Side-chain replacements in a minibinder against NudC

The target is nuclear movement protein NudC from Agaricales, possibly a single domain of it: MSNTDDYDSLSKEEREARDKEDRARERAEQSALPYKWTQELGEVDVNIPVPKGTRAKDLAILIQKKKLSVGLKGQDKILDGELCMEIKVEESTWTIEDNQSVLIHLEKLNKERWWENVLTHHPKIDTRKIEPGNSKLSDLDGETR

The starting design is a 90-residue helical minibinder: SSDKPFKDMTVDEMIKEAQEYLDKAIKQLVEEYGEEEKEDILDLAFSALRQFHHENTAPYLSKKEIKKFMDVNKKFIKEKVAEYLKEKNQ

This is the structural model for those sequences.
Amino acid sequence: MSNTDDYDSLSKEEREARDKEDRARERAEQSALPYKWTQELGEVDVNIPVPKGTRAKDLAILIQKKKLSVGLKGQDKILDGELCMEIKVEESTWTIEDNQSVLIHLEKLNKERWWENVLTHHPKIDTRKIEPGNSKLSDLDGETR
Amino acid sequence: SSDKPFKDMTVDEMIKEAQEYLDKAIKQLVEEYGEEEKEDILDLAFSALRQFHHENTAPYLSKKEIKKFMDVNKKFIKEKVAEYLKEKNQ
């Protein structure tokens, strides 16, 4: 499908077919990344596989206001680039899970915007279809849900 | 710094060790950068704290102790960056 198509002029059946193809393309692009990520309205979590047995001392991780760098010391970076949007650096952190992955937790500065990607040079997701469901209801008061 | 292994330290002893490390790191950062780069200095110091924690203290602290360790050291970072930038400009 070319980008010059007028989506609004398509029939319902044509829009549904195009939407299905777009979702498949998005899934393929996202699954090809060297990481998985999820987001809520206020935060982003990035899960990065690392070699089995990797220790914290083996990692070089830099979390900055608009930059993220992740790699093994002495080796090429796994991730290195500009974040989609600004974060609260003091409230962001990382952990090693099961000695096989690094979880990067990013607190968004703007808690009212969905991110299209983690890094600006990576494939985008379609944020128009994200529903702000349970994230609004779980506004840090877990006991009242 | 202490010859005692981290596994035998209290959270207060770990805080002291981290502060000695951070003090040296922050002095070096302030010498290299200036007031215009204060935000960068803070970000680098927070990164150093996270790395210190994960390398040295994370296995030995409870969830409550981690919160104390991080909160105290983040406050220390903010105070020392401000202190050393002020001293540099006098």

The site comprises two strand segments of the target, Leu59 to Ile63 and Thr93 to Thr95, together with helical Ala56, Lys57, Val89 and Glu90 and loop residues Lys65, Lys73 and Ser92. The binder meets it with its second helix, while Lys74 and Lys78 of its third helix reach target Glu90. All structures here are predicted, and every binding outcome is scored from them rather than measured. Each variant is made from, and compared with, the best design so far, called the working design. Replacements always refer to binder positions.

R50K changes an arginine that hydrogen bonds to the backbone of target Val89 and Ser92 and rests against Thr93. Predicted affinity is essentially unchanged, and arginine stays. Lysine keeps these contacts, probably because it offers a similarly long, flexible chain ending in a hydrogen-bond donor.

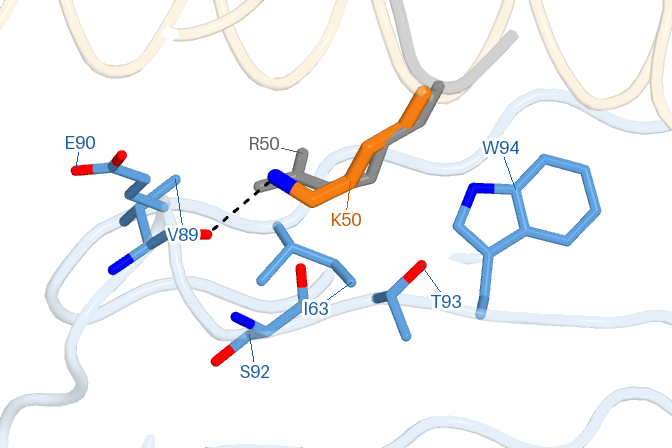
R50K near target Val89, Ser92 and Thr93, with the old side chain gray, the new one orange and target residues blue. Here and below, any dashes link polar atoms that lie close in one sampled model; the text goes by what most predictions agree on, which may be fewer bonds.

H54N replaces a histidine that bonds to the backbone of target Trp94 and lies against Trp94 and Thr95. The modelled interaction gets much stronger, and the variant becomes the working design. Asparagine retains both interactions with Trp94 while giving up Thr95, and binder Arg50 now touches Trp94 too. A compact amide may satisfy the strand backbone with less crowding than a ring.

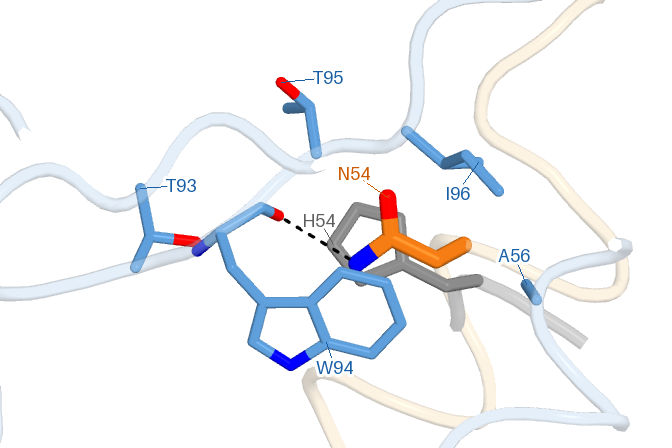
H54N beside target Trp94 and Thr95.

S47N alters a serine that hydrogen bonds to the backbone of target Ile61. This variant comes out ahead in the prediction and is carried forward. Asparagine bonds to the Ile63 backbone instead and nestles against Leu62 and Ile63. Its extra length seems to add packing while preserving a polar link to the strand.

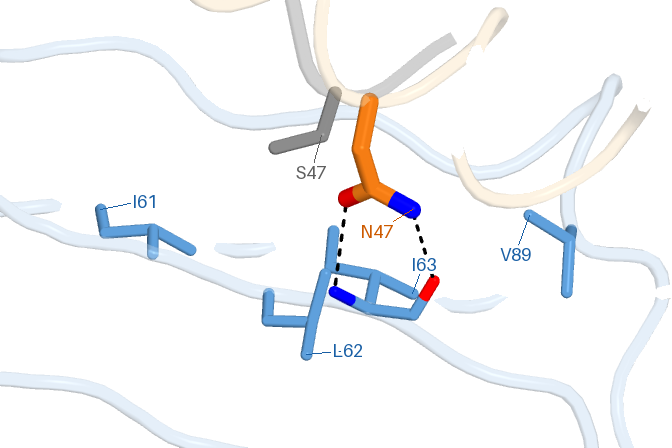
S47N with target Ile61, Leu62 and Ile63.

R50A+N54H removes the arginine spanning target Val89, Ser92 and Thr93 and exchanges the asparagine bonded to Trp94. The pair underperforms in silico. Alanine only grazes Trp94, and histidine resumes its earlier contacts. Since histidine was already the poorer choice at 54, the cost of shortening residue 50 cannot be read from this result.

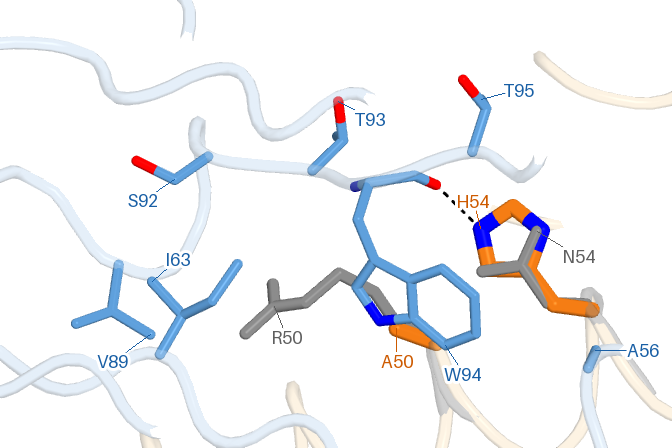
R50A+N54H near target Val89, Ser92, Thr93 and Trp94.

N54S shortens the asparagine that touches target Trp94 and bonds to its backbone. Predicted affinity falls. Serine still contacts Trp94 but makes no hydrogen bond, suggesting that small size is insufficient without the reach to meet the backbone.

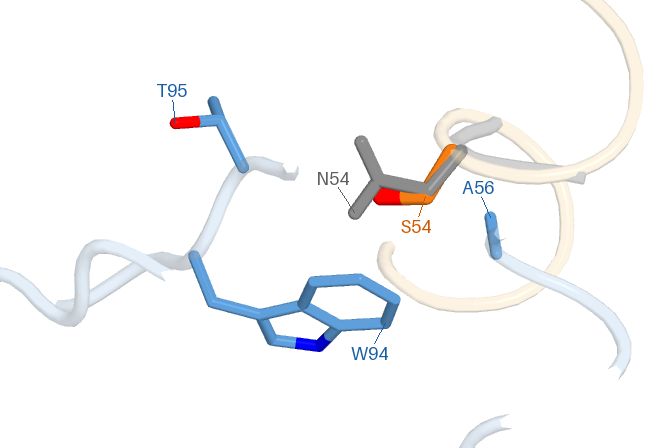
N54S next to target Trp94.

Q51F substitutes for a glutamine that bonds to the backbone of target Ala56 and Leu59 and leans on Trp94. The variant is far inferior by the score. Phenylalanine lies against Lys57 instead, and the salt bridge from binder Glu55 to target Lys73 disappears. The rigid ring probably fits poorly in the space glutamine occupies.

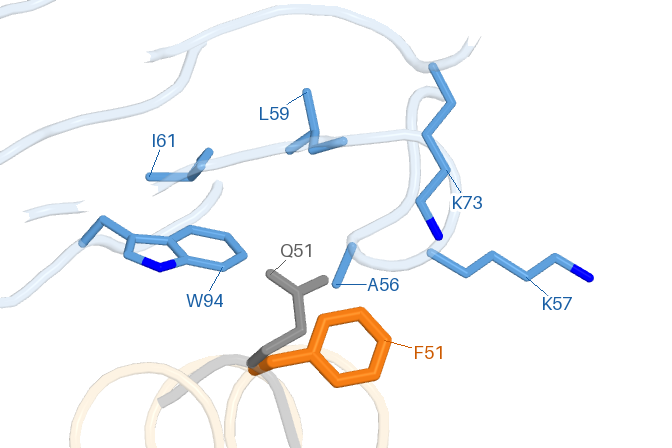
Q51F among target Ala56, Lys57, Leu59 and Lys73.

N47P+K78Y changes the asparagine lying along target Leu62 and Ile63 and the lysine forming a salt bridge with Glu90. The modelled interaction gets weaker. Proline touches only Val89, tyrosine hydrogen bonds to Glu90 and rests on it, and binder Arg50 loses its bonds to Val89 and Ser92. Proline cannot donate a hydrogen bond and tends to distort helices, while tyrosine lacks the charge, so either may contribute.

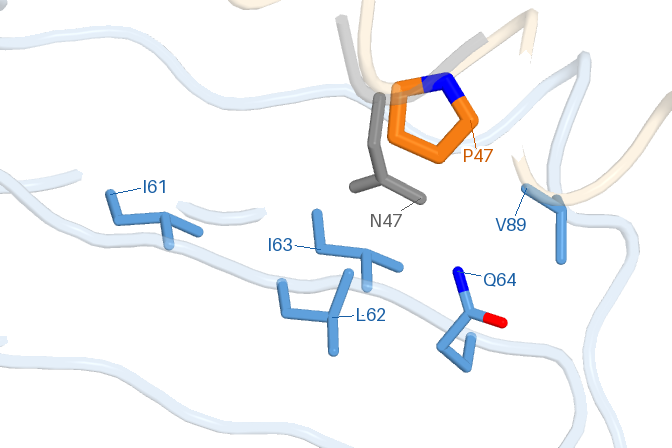
N47P near target Leu62, Ile63 and Val89.

N54V exchanges the amide that bonds to the backbone of target Trp94. Predicted affinity falls sharply. Valine touches Ala56 and Trp94 but cannot form that bond. Its nonpolar branches may also shield the backbone from water without supplying a partner, which would explain a larger loss than with serine.

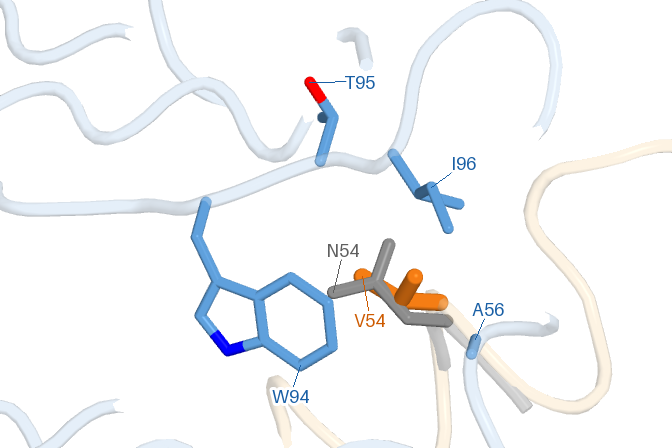
N54V with target Ala56 and Trp94.

F46N+N54L replaces the phenylalanine resting on target Glu90 and the asparagine at Trp94. This variant comes out far behind in the prediction, which finds no reliable arrangement for the complex. Leucine lacks a polar group, as valine does, but the loss of the phenylalanine ring could also matter.

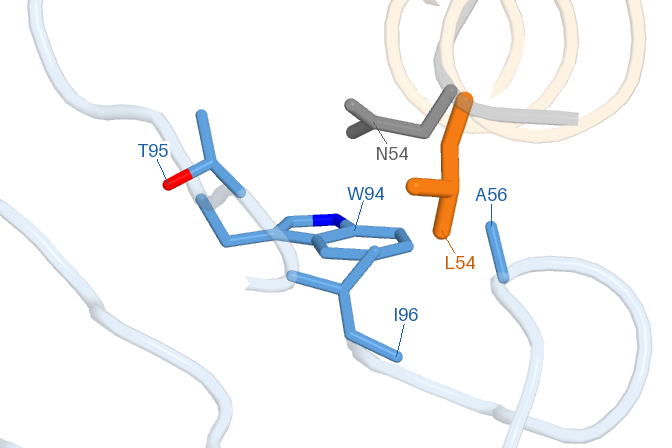
N54L, with the variant laid onto the earlier design's pose, near target Ala56, Trp94 and Thr95.

Q51W changes the glutamine linking the backbone of target Ala56 and Leu59. The modelled interaction gets much weaker, and the binder's placement becomes too uncertain to assign contacts. Taken with phenylalanine, this suggests that the position has little room for an aromatic ring.

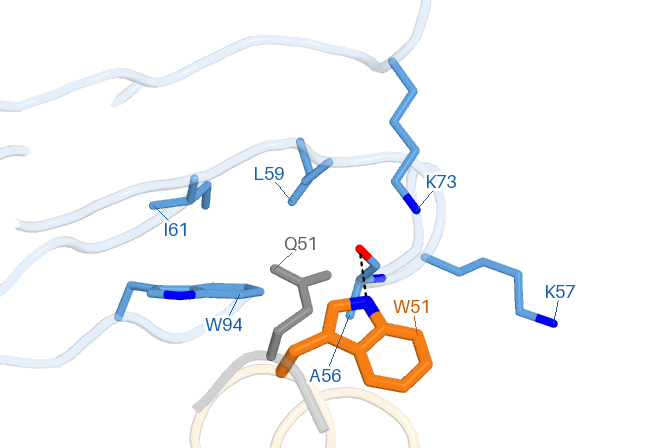
Q51W near target Ala56, Leu59 and Trp94.

E37Q+R50Q alters a loop glutamate with no persistent target contact and the arginine bonded to target Val89 and Ser92. The pair outperforms in silico, and both replacements enter the working design. Gln37 remains clear of the target, whereas Gln50 lies against Thr93 and Trp94 and bonds to the Trp94 backbone. That additional amide on the strand is a plausible explanation, although neither replacement is tested alone.

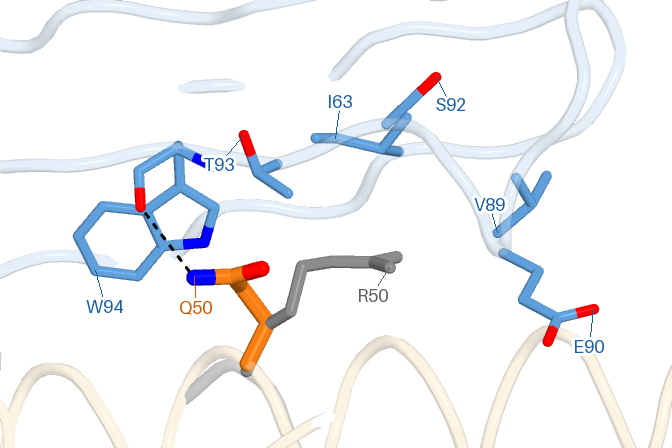
R50Q beside target Val89, Ser92, Thr93 and Trp94.

Y21A trims a tyrosine in the first helix that has no lasting contact with the target. Predicted affinity holds level, and the replacement is not adopted. Alanine is equally remote from the interface, and the loss of the bond from binder Gln51 to target Leu59 carries no evident penalty.

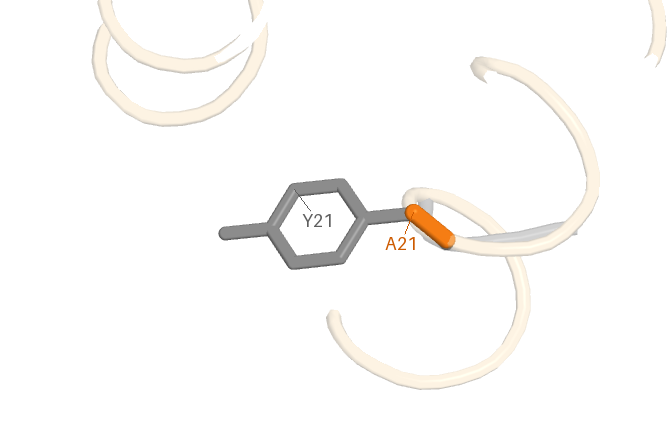
Y21A, with no target residue close enough to be drawn.

E55D shortens a glutamate that touches target Ala56 and Lys57 and forms a salt bridge with Lys73. The variant ties by the score, so glutamate remains. Aspartate gives up the bridge but rests on Lys57 and bonds to its backbone, perhaps an even exchange. Binder Gln51 again loses its bond to Leu59.

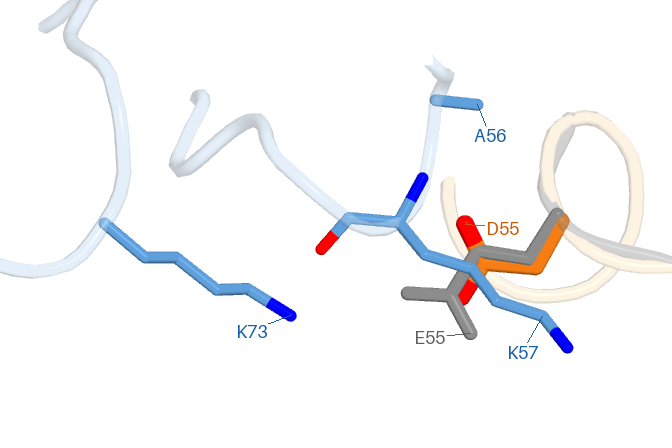
E55D with target Ala56, Lys57 and Lys73.

Q50K+K78A replaces the glutamine at target Thr93 and Trp94 and the lysine paired with Glu90. The combination is inferior by the score. Lys50 bonds to the backbone of Val89 and Ser92, as arginine did, and Ala78 makes no sustained contact. A Trp94 backbone bond and a salt bridge vanish together, so their separate costs are unresolved.

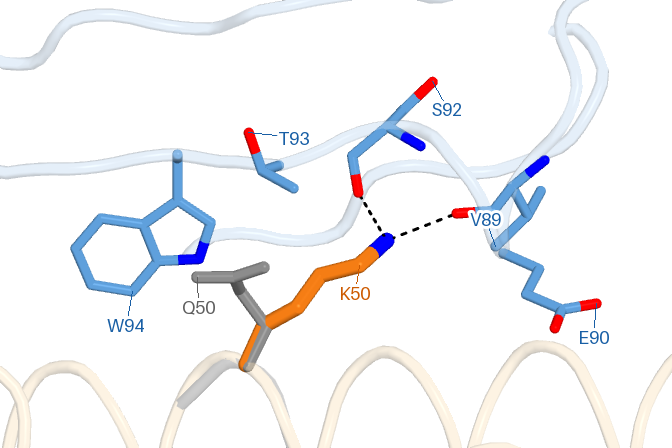
Q50K near target Val89, Ser92, Thr93 and Trp94.

Q50N shortens the glutamine that touches target Thr93 and bonds to the Trp94 backbone. The modelled interaction is about as strong as before, and Gln50 is kept. Asparagine stays against Thr93 and bonds to the Ser92 backbone, implying that an amide here can use either partner.

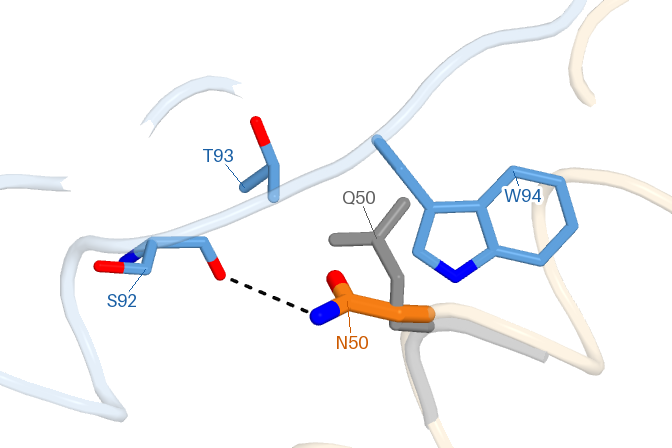
Q50N with target Ser92, Thr93 and Trp94.

E55N removes the charge from the residue paired with target Lys73. In silico the variant performs on a par with the working design, which stands. Like aspartate, asparagine contacts Lys57 and bonds to its backbone. Negative charge therefore appears dispensable here, at least when another polar contact is available.

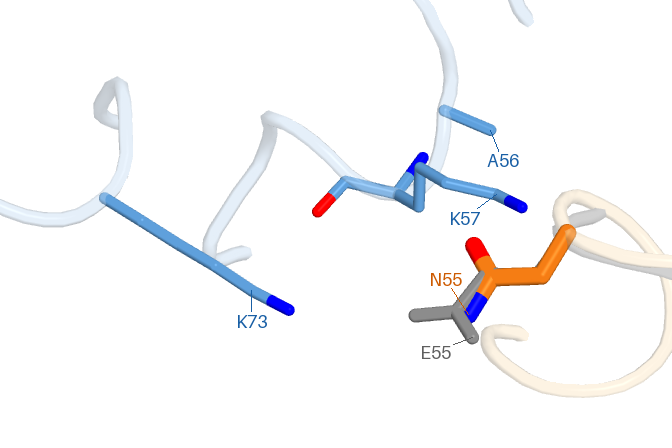
E55N beside target Lys57 and Lys73.

K24E reverses the charge of a first-helix lysine that makes no regular target contact. Predicted affinity hardly moves, and lysine is retained. Glutamate finds no partner either, consistent with a position outside the binding face.

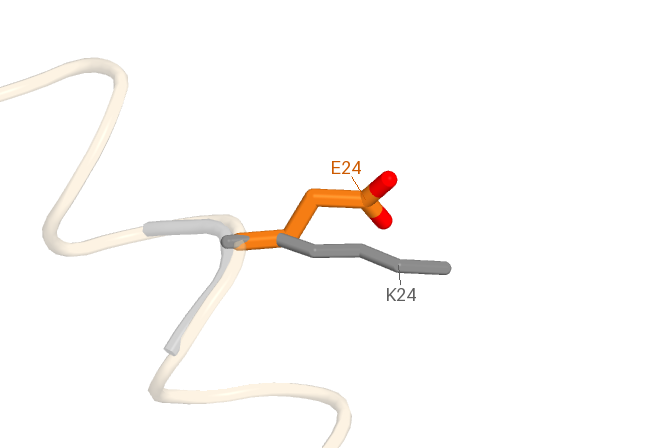
K24E, with no target residue near enough to be shown.

Q51M replaces the glutamine bonded to the backbone of target Ala56 and Leu59. The variant comes out level in the prediction and is not taken up. Methionine makes neither bond and only brushes Trp94, and binder Gln50 no longer rests on Trp94. The contacts do not explain this tolerance, but the contrast with the aromatic residues suggests that a slender, flexible shape matters more than the hydrogen bonds.

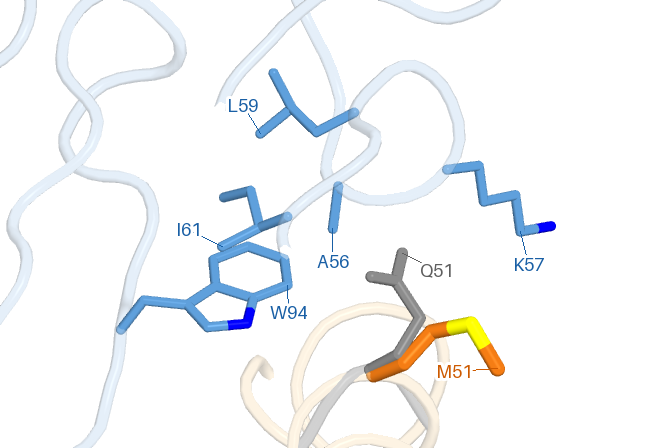
Q51M among target Ala56, Leu59 and Trp94.

N47I exchanges the asparagine that lies against target Leu62 and Ile63 and bonds to the Ile63 backbone. The variant underperforms heavily in silico. Isoleucine touches Leu62 and Val89 but makes no backbone bond, and binder Gln51 loses its bond to Leu59. Despite the hydrophobic neighbors, this position seems to need a polar group, which both serine and asparagine supply.

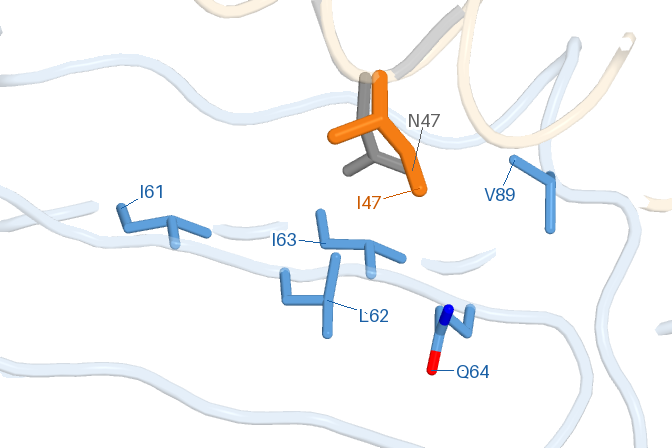
N47I near target Leu62, Ile63 and Val89.

The best design overall carries E37Q+S47N+R50Q+H54N. It has a confidently predicted interface and is far superior to the start by the score: SSDKPFKDMTVDEMIKEAQEYLDKAIKQLVEEYGEEQKEDILDLAFNALQQFHNENTAPYLSKKEIKKFMDVNKKFIKEKVAEYLKEKNQ

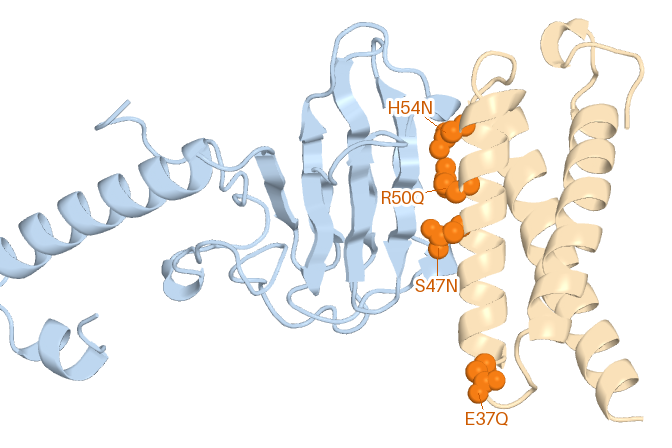
The whole final complex, with the target pale blue, the binder pale orange and side chains that differ from the start as orange spheres.

The predictions favor a helix that presents neutral amides to the target's exposed backbone. The clearest preferences are asparagine at binder position 54, facing target Trp94, and asparagine at 47, facing Ile63. Glutamine and asparagine serve equally at 50, beside Thr93, while 51 suits an unbranched, flexible residue such as glutamine or methionine. Position 55 accepts acidic or neutral polar side chains, and 21 and 24 show no preference among those tried. Around this core, the binder keeps Glu39 paired with target Lys65, Asp43 against Val89, and Phe46, Lys74 and Lys78 at Glu90, although their individual contributions are untested. The models argue against branched hydrophobic residues at 47 and 54, histidine or serine at 54, and aromatic rings at 51.